# Side-chain chemistry at the interface of a minibinder and a bacterial four-helix bundle

A surface built from both helices and loops asks a binder to cover hydrophobic side chains while satisfying the charges and exposed backbone groups between them. The target here, a bacterial four-helix bundle protein, posed this problem to a three-helix minibinder of 63 residues. All structures and binding effects were computed, and none has been tested by experiment.

Target sequence: MITSFKYLKVWERADQLAHKIFDMTEAFPKVYLYDLVSQLRRAALSIPTNIAEGCASVHSSEFLQFLNIARRSLSETQYLVGFAFRRQLIQQAELLELESLFIEISKMLNSLMASIRRKKRPLSSLPLTTQHLTLPPG

Starting binder: MSEEEELLREAEELMRELLKHATGVDDEDEINELMSEYFVPDIDDPDEYVSFVYFFFYIIFLN

Backbone model:
Amino acid sequence: MITSFKYLKVWERADQLAHKIFDMTEAFPKVYLYDLVSQLRRAALSIPTNIAEGCASVHSSEFLQFLNIARRSLSETQYLVGFAFRRQLIQQAELLELESLFIEISKMLNSLMASIRRKKRPLSSLPLTTQHLTLPPG
Amino acid sequence: MSEEEELLREAEELMRELLKHATGVDDEDEINELMSEYFVPDIDDPDEYVSFVYFFFYIIFLN
């Protein structure tokens, strides 16, 4: 059973970004296919891939590792998009859309990673009514 | 209200409490913002979503 990465908004946004990068790079001159396009597509696809793989983790440290890889791939994607813009391969409107997604995804990753890193409170601090309603049978 | 709708509402309440616990944030408006930032709003399969809540609970509390 595949665990439910689809319920994470950061995965959804990263998936949107990856698709947008694939669509945009289809219009690039073929001379860029095996260098710039290849690198940009790989970096962009790595973001949602690592988030999804992280959802198969059994330890928070593993999840954090995958989320950190996704964050690094986002940074690489951002650099390569900027490079493509300076080479006049994408228009300013396209860059602004991508930059909005970069900012959104970066904030989501940082916030989620911070939540996972916090020292856990004991389960006894949760309301009893919520605890008994949602626990699965043994 | 159907059993399915009640199960979904209870699962969302648990996720909200998990976020409060994980982040230390108690303000309901701030928690609502975090819920909308972390999670997709449309739930297509309540049983699958409950499984996701247990995964997230496991990561946050037991690990």

Each variant was made from the current lead, initially the starting binder, and its substitutions were retained only if it became the lead. Residues belong to the binder unless marked as the target's.

## Helix 3 and target K6, Y7 and L8

E48→Q, in helix 3, scored far below the starting design. The glutamate had formed a salt bridge with target K6 and a hydrogen bond with target Y7. Glutamine preserves size but removes charge, suggesting that the ion pair mattered, although the variant could not be placed reliably on the target.

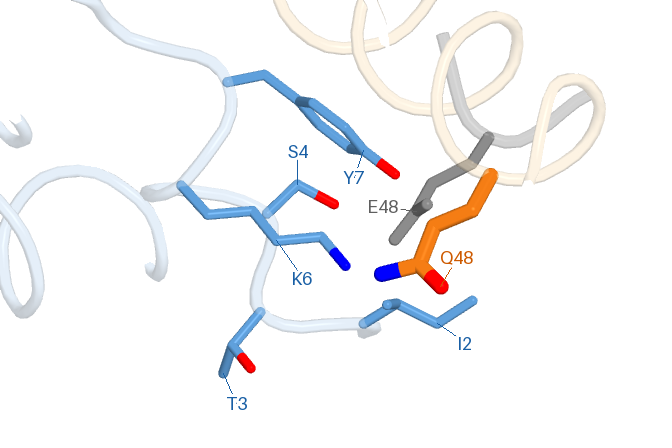
E48→Q near target K6 and Y7, with the old side chain gray, the new one orange and target residues blue. Only one of the repeated predictions is pictured each time, with dashes for its possible hydrogen bonds; the text goes by what most predictions agree on, which may be fewer bonds.

With F52→Y, a turn further along, predicted affinity decreased sharply. The phenylalanine had rested against target S4, Y7 and L8. No dependable complex emerged, so it is only an inference that the added hydroxyl lacked room or a polar partner.

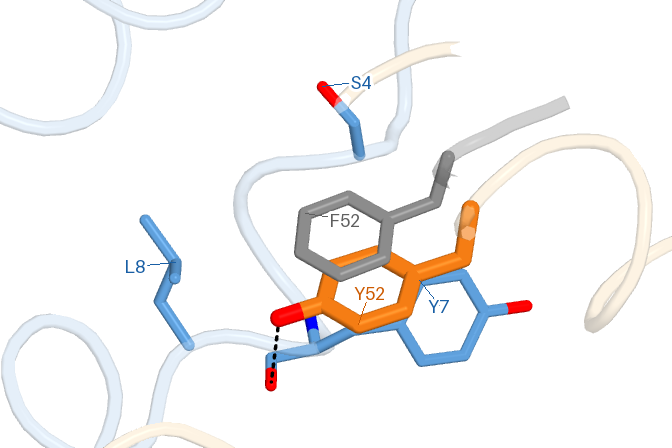
F52→Y beside target S4, Y7 and L8.

E48→V gave a far poorer predicted binder, again without a trustworthy binding mode. Valine can reproduce neither polar bond to target K6 and Y7. As with glutamine, loss of the negative charge was a plausible cause.

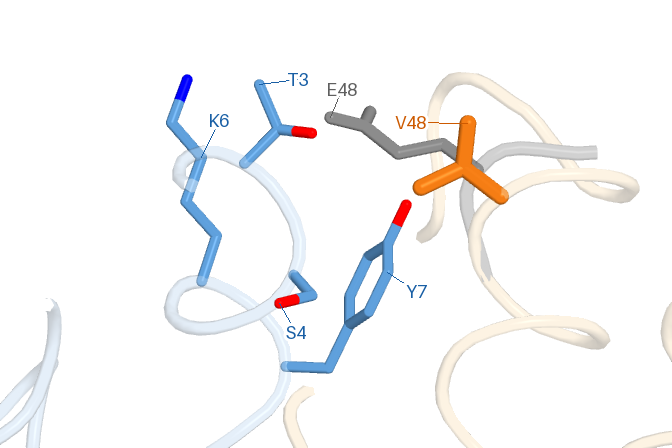
E48→V near target S4, K6 and Y7.

## Helix 1 and the hydrophobic face of helix 3

The modelled interface deteriorated greatly with L14→Q in helix 1. The leucine had only grazed target T130, and the variant's placement was uncertain, so contacts did not explain the result. A polar side chain may have disturbed the binder's own packing.

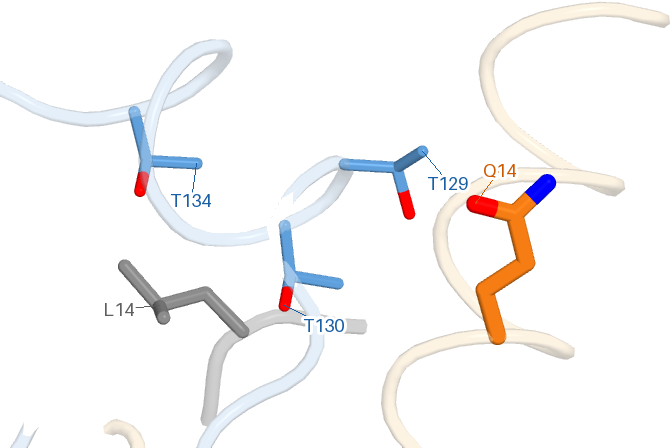
L14→Q, laid onto the earlier design's pose, near target T129, T130 and T134.

L7→I/Y58→M, in helices 1 and 3, increased predicted affinity and became the current lead. Neither new side chain touched the target consistently, whereas Y58 had leaned on target V58. Elsewhere, H21 gained a hydrogen bond to the backbone of target S125, and T23 lost one to target R118. These shifts offered no clear explanation, and neither substitution could be credited alone.

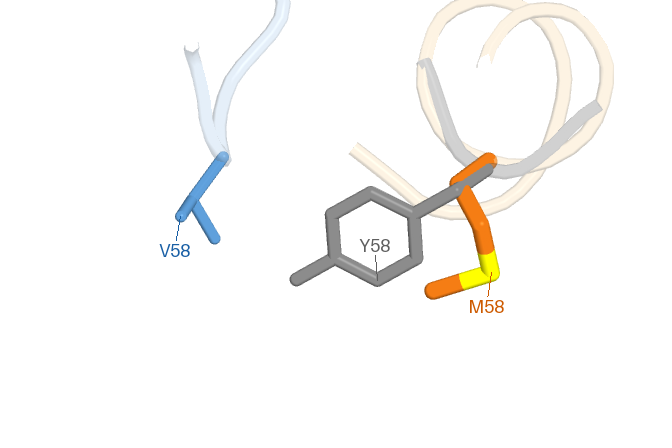
Y58→M beside target V58.

F55→G, in helix 3, scored below the current lead. The ring had covered target C55 and F63, but glycine merely brushed target M1 and I2, and I59 lost contact with target H59, S60 and I116. Removing the ring probably loosened this patch, and glycine may also have destabilized the helix.

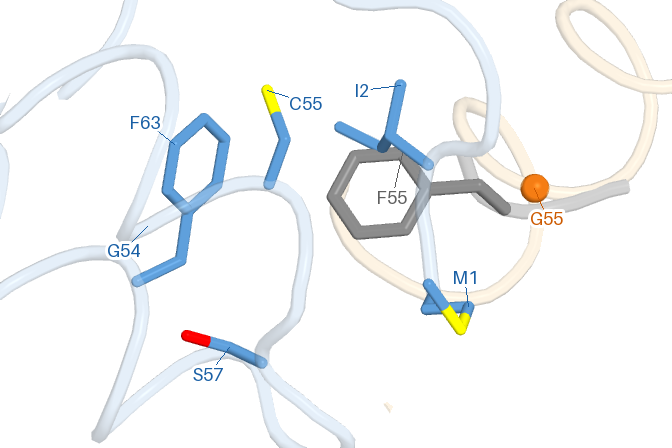
F55→G among target M1, I2, C55 and F63.

## The loop after helix 2 and the target's tail

Predicted affinity decreased steeply with F39→Y, in the loop after helix 2. The phenylalanine had lain against target L8, and the variant had no reliable placement. As at position 52, a hydroxyl may have been unsuited to a nonpolar contact.

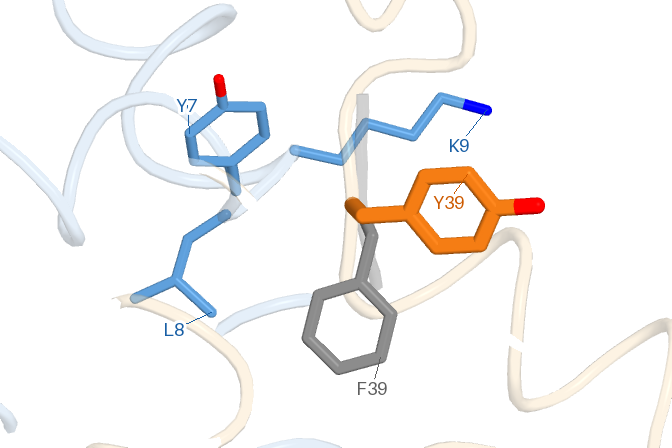
F39→Y near target Y7, L8 and K9.

F57→Y, in helix 3, gave a better predicted binder and was carried forward. The ring kept its contact with target L123, exchanged target L126 for L135 and P136, and formed a hydrogen bond to the backbone of target P136. Here the hydroxyl found a partner, which probably helped secure the target's C-terminal tail.

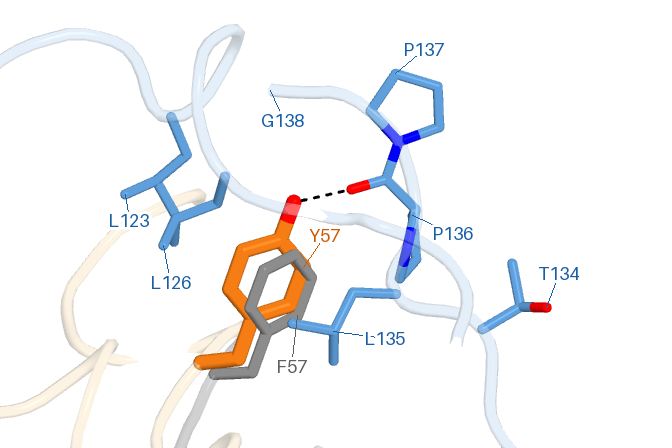
F57→Y with target L123, L126, L135 and P136.

E6→D/L14→E/A22→I/M58→K, spanning helices 1 and 3, scored below the current lead. By now L14 lay against target T130, L133 and L135, whereas glutamate made only glancing contacts. Position 6 also lost target H132, while positions 22 and 58 remained marginal. Placing a charge among leucines was a likely cost, though it was not isolated.

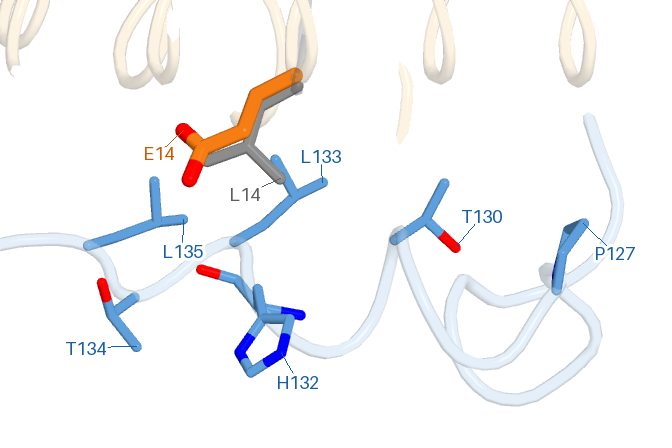
L14→E near target T130, H132, L133 and L135.

## Around target S111, C55 and R118

With Y38→H, in helix 2, the modelled interface deteriorated. Histidine preserved the backbone pairing with target K9 and a hydrogen bond to target S111, but lost those to target S115 and the backbone of target S111. The shorter side chain apparently lacked the reach of the tyrosine hydroxyl.

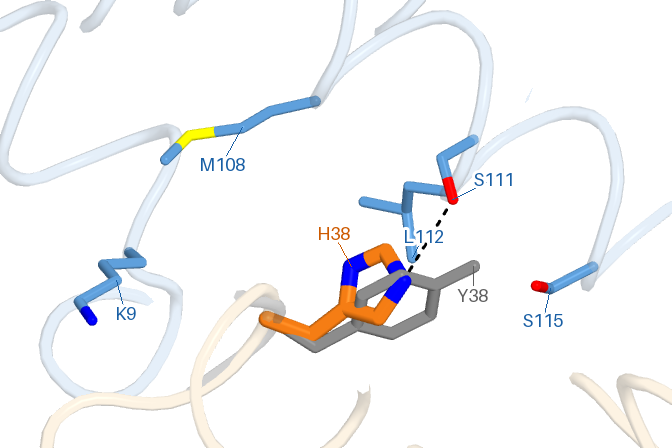
Y38→H beside target K9, S111, L112 and S115.

F55→W scored above the current lead and replaced it. Tryptophan still covered target C55 and F63 and added hydrogen bonding to the backbone of target C55 and S57. The indole seemed to suit a hydrophobic patch edged by carbonyls, offering both a broad ring and an NH donor.

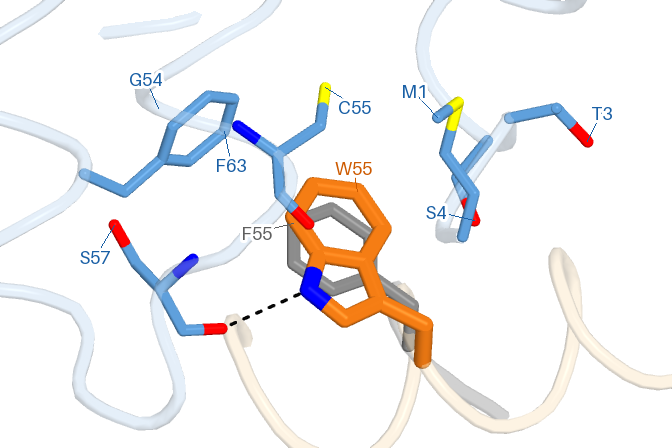
F55→W with target C55, S57 and F63.

A11→L/A22→R, both in helix 1, decreased predicted affinity. Position 11 lost its faint contact with target L133. Unlike the marginally engaged alanine, R22 hydrogen-bonded to the backbone of target S115, I116 and R118, but it also brought positive charge close to target K120. Repulsion, or the added bulk at position 11, may have outweighed the new bonds.

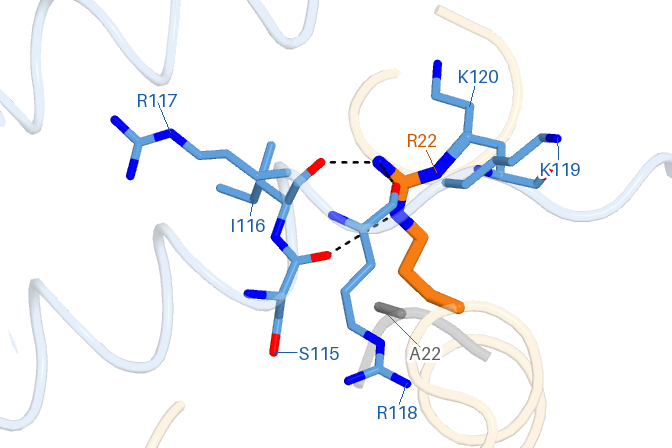
A22→R near target S115, I116, R118 and K120.

H21→R/T23→S/D44→T/N63→D, in helix 1 and the loops, produced a far poorer predicted binder. Position 21 traded hydrogen bonds with target R118 and S125 for contact with target L123 and L128, and position 23 lost its slight contacts. T44 gave up the salt bridge to target K6, while D63 bonded to target S60 but left target V58 and H59. Any of these losses could have contributed.

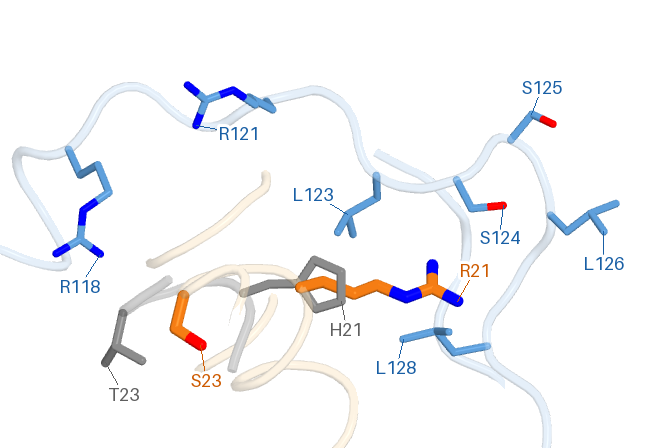
H21→R/T23→S near target R118, R121, L123, S125 and L128.

Y38→H, now made in the lead carrying W55, again scored below its parent. The same hydrogen bonds to target S115 and the backbone of target S111 disappeared, supporting the inference that tyrosine's reach was useful.

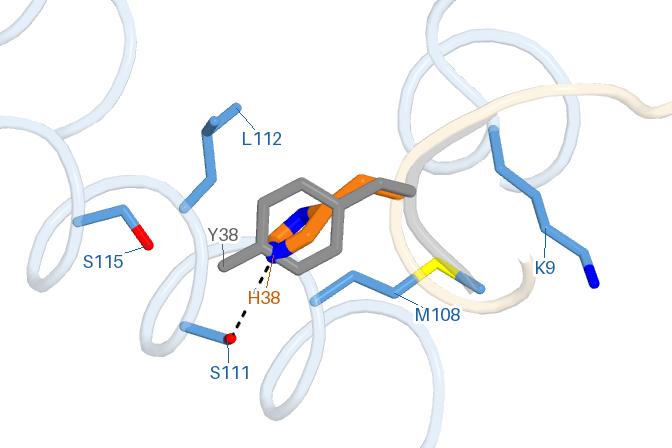
Y38→H with target M108, S111, L112 and S115.

A22→Q/W55→I made the modelled interface deteriorate severely. Glutamine gained a hydrogen bond to the backbone of target S115, but isoleucine met target M1 in place of target C55, S57 and F63. Given the earlier glycine variant, loss of the aromatic ring was the likelier cause, though the substitutions were not separated.

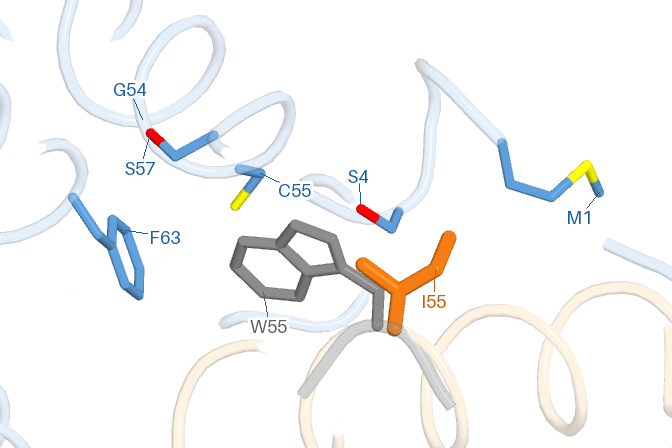
W55→I among target M1, C55, S57 and F63.

## Target K120, R121 and the preceding helix

Predicted affinity decreased with H21→K/Y57→H/I60→T/F61→L, in helices 1 and 3. K21 lost the hydrogen bonds to target R118 and S125, and H57 no longer held the tail at target L135 and P136. T60 and L61 only skimmed a surface where their predecessors had together covered target I116, K120, L123 and L126. The combined loss of hydrophobic area and hydrogen bonds probably accounted for the result.

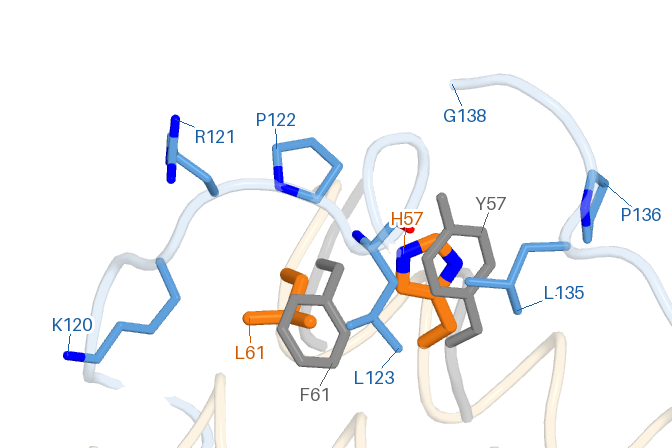
Y57→H/F61→L near target K120, L123, L135 and P136.

H21→E/E37→L/Y38→H/E48→D, spread over all three helices, improved the modelled interface and became the current lead. E21 kept its backbone bond to target R118 and added a salt bridge with target R121. L37 settled against target K107 and M108, where glutamate had made little contact, and D48 preserved the bonds to target K6 and Y7. H38 touched target M108 but again lacked the bond to target S115. Because Y38→H alone had twice lowered predicted affinity, its companions may have offset that cost, though none could be credited individually.

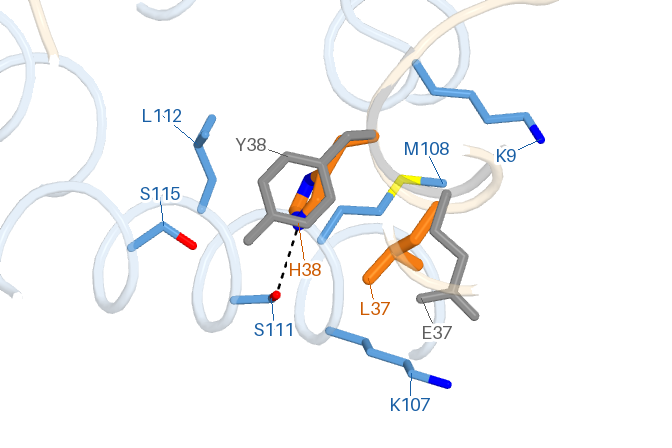
E37→L/Y38→H beside target K107, M108, S111 and L112.

## The interface as a whole

This last variant was the best overall and scored far above the starting design. It carried L7→I/H21→E/E37→L/Y38→H/E48→D/F55→W/F57→Y/Y58→M.

Final binder: MSEEEEILREAEELMRELLKEATGVDDEDEINELMSLHFVPDIDDPDDYVSFVYWFYMIIFLN

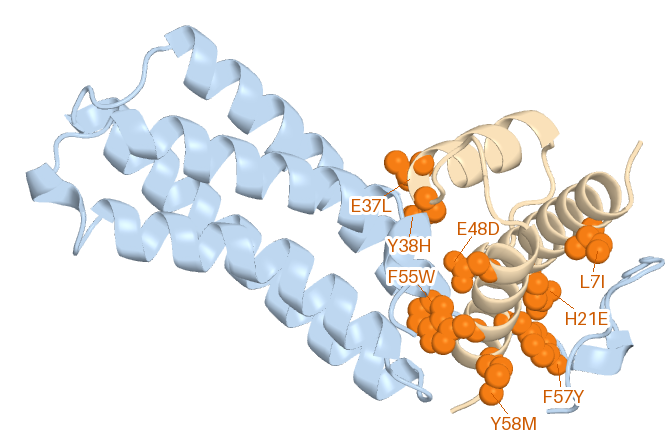
The final complex, with the target pale blue, the binder pale orange and side chains that differ from the start as orange spheres.

The predictions favored an acidic residue at position 48, facing target K6 and Y7, and phenylalanines at 39 and 52 against target L8. Aromatic rings bearing a donor were preferred where target backbone lay within reach: tryptophan at 55 by target C55 and S57, and tyrosine at 57 by target P136. Leucine suited position 14, against the tail, and tyrosine outscored histidine at 38 whenever the two were compared alone. Glutamate at 21, leucine at 37 and large hydrophobic residues at 60 and 61 had support only from combined substitutions.

The predictions disfavored neutralizing position 48, adding hydroxyls at 39 or 52, making 14 polar and removing the ring at 55. More tentatively, they also disfavored positive charge at 21 or 22, beside the basic stretch formed by target R118, K120 and R121.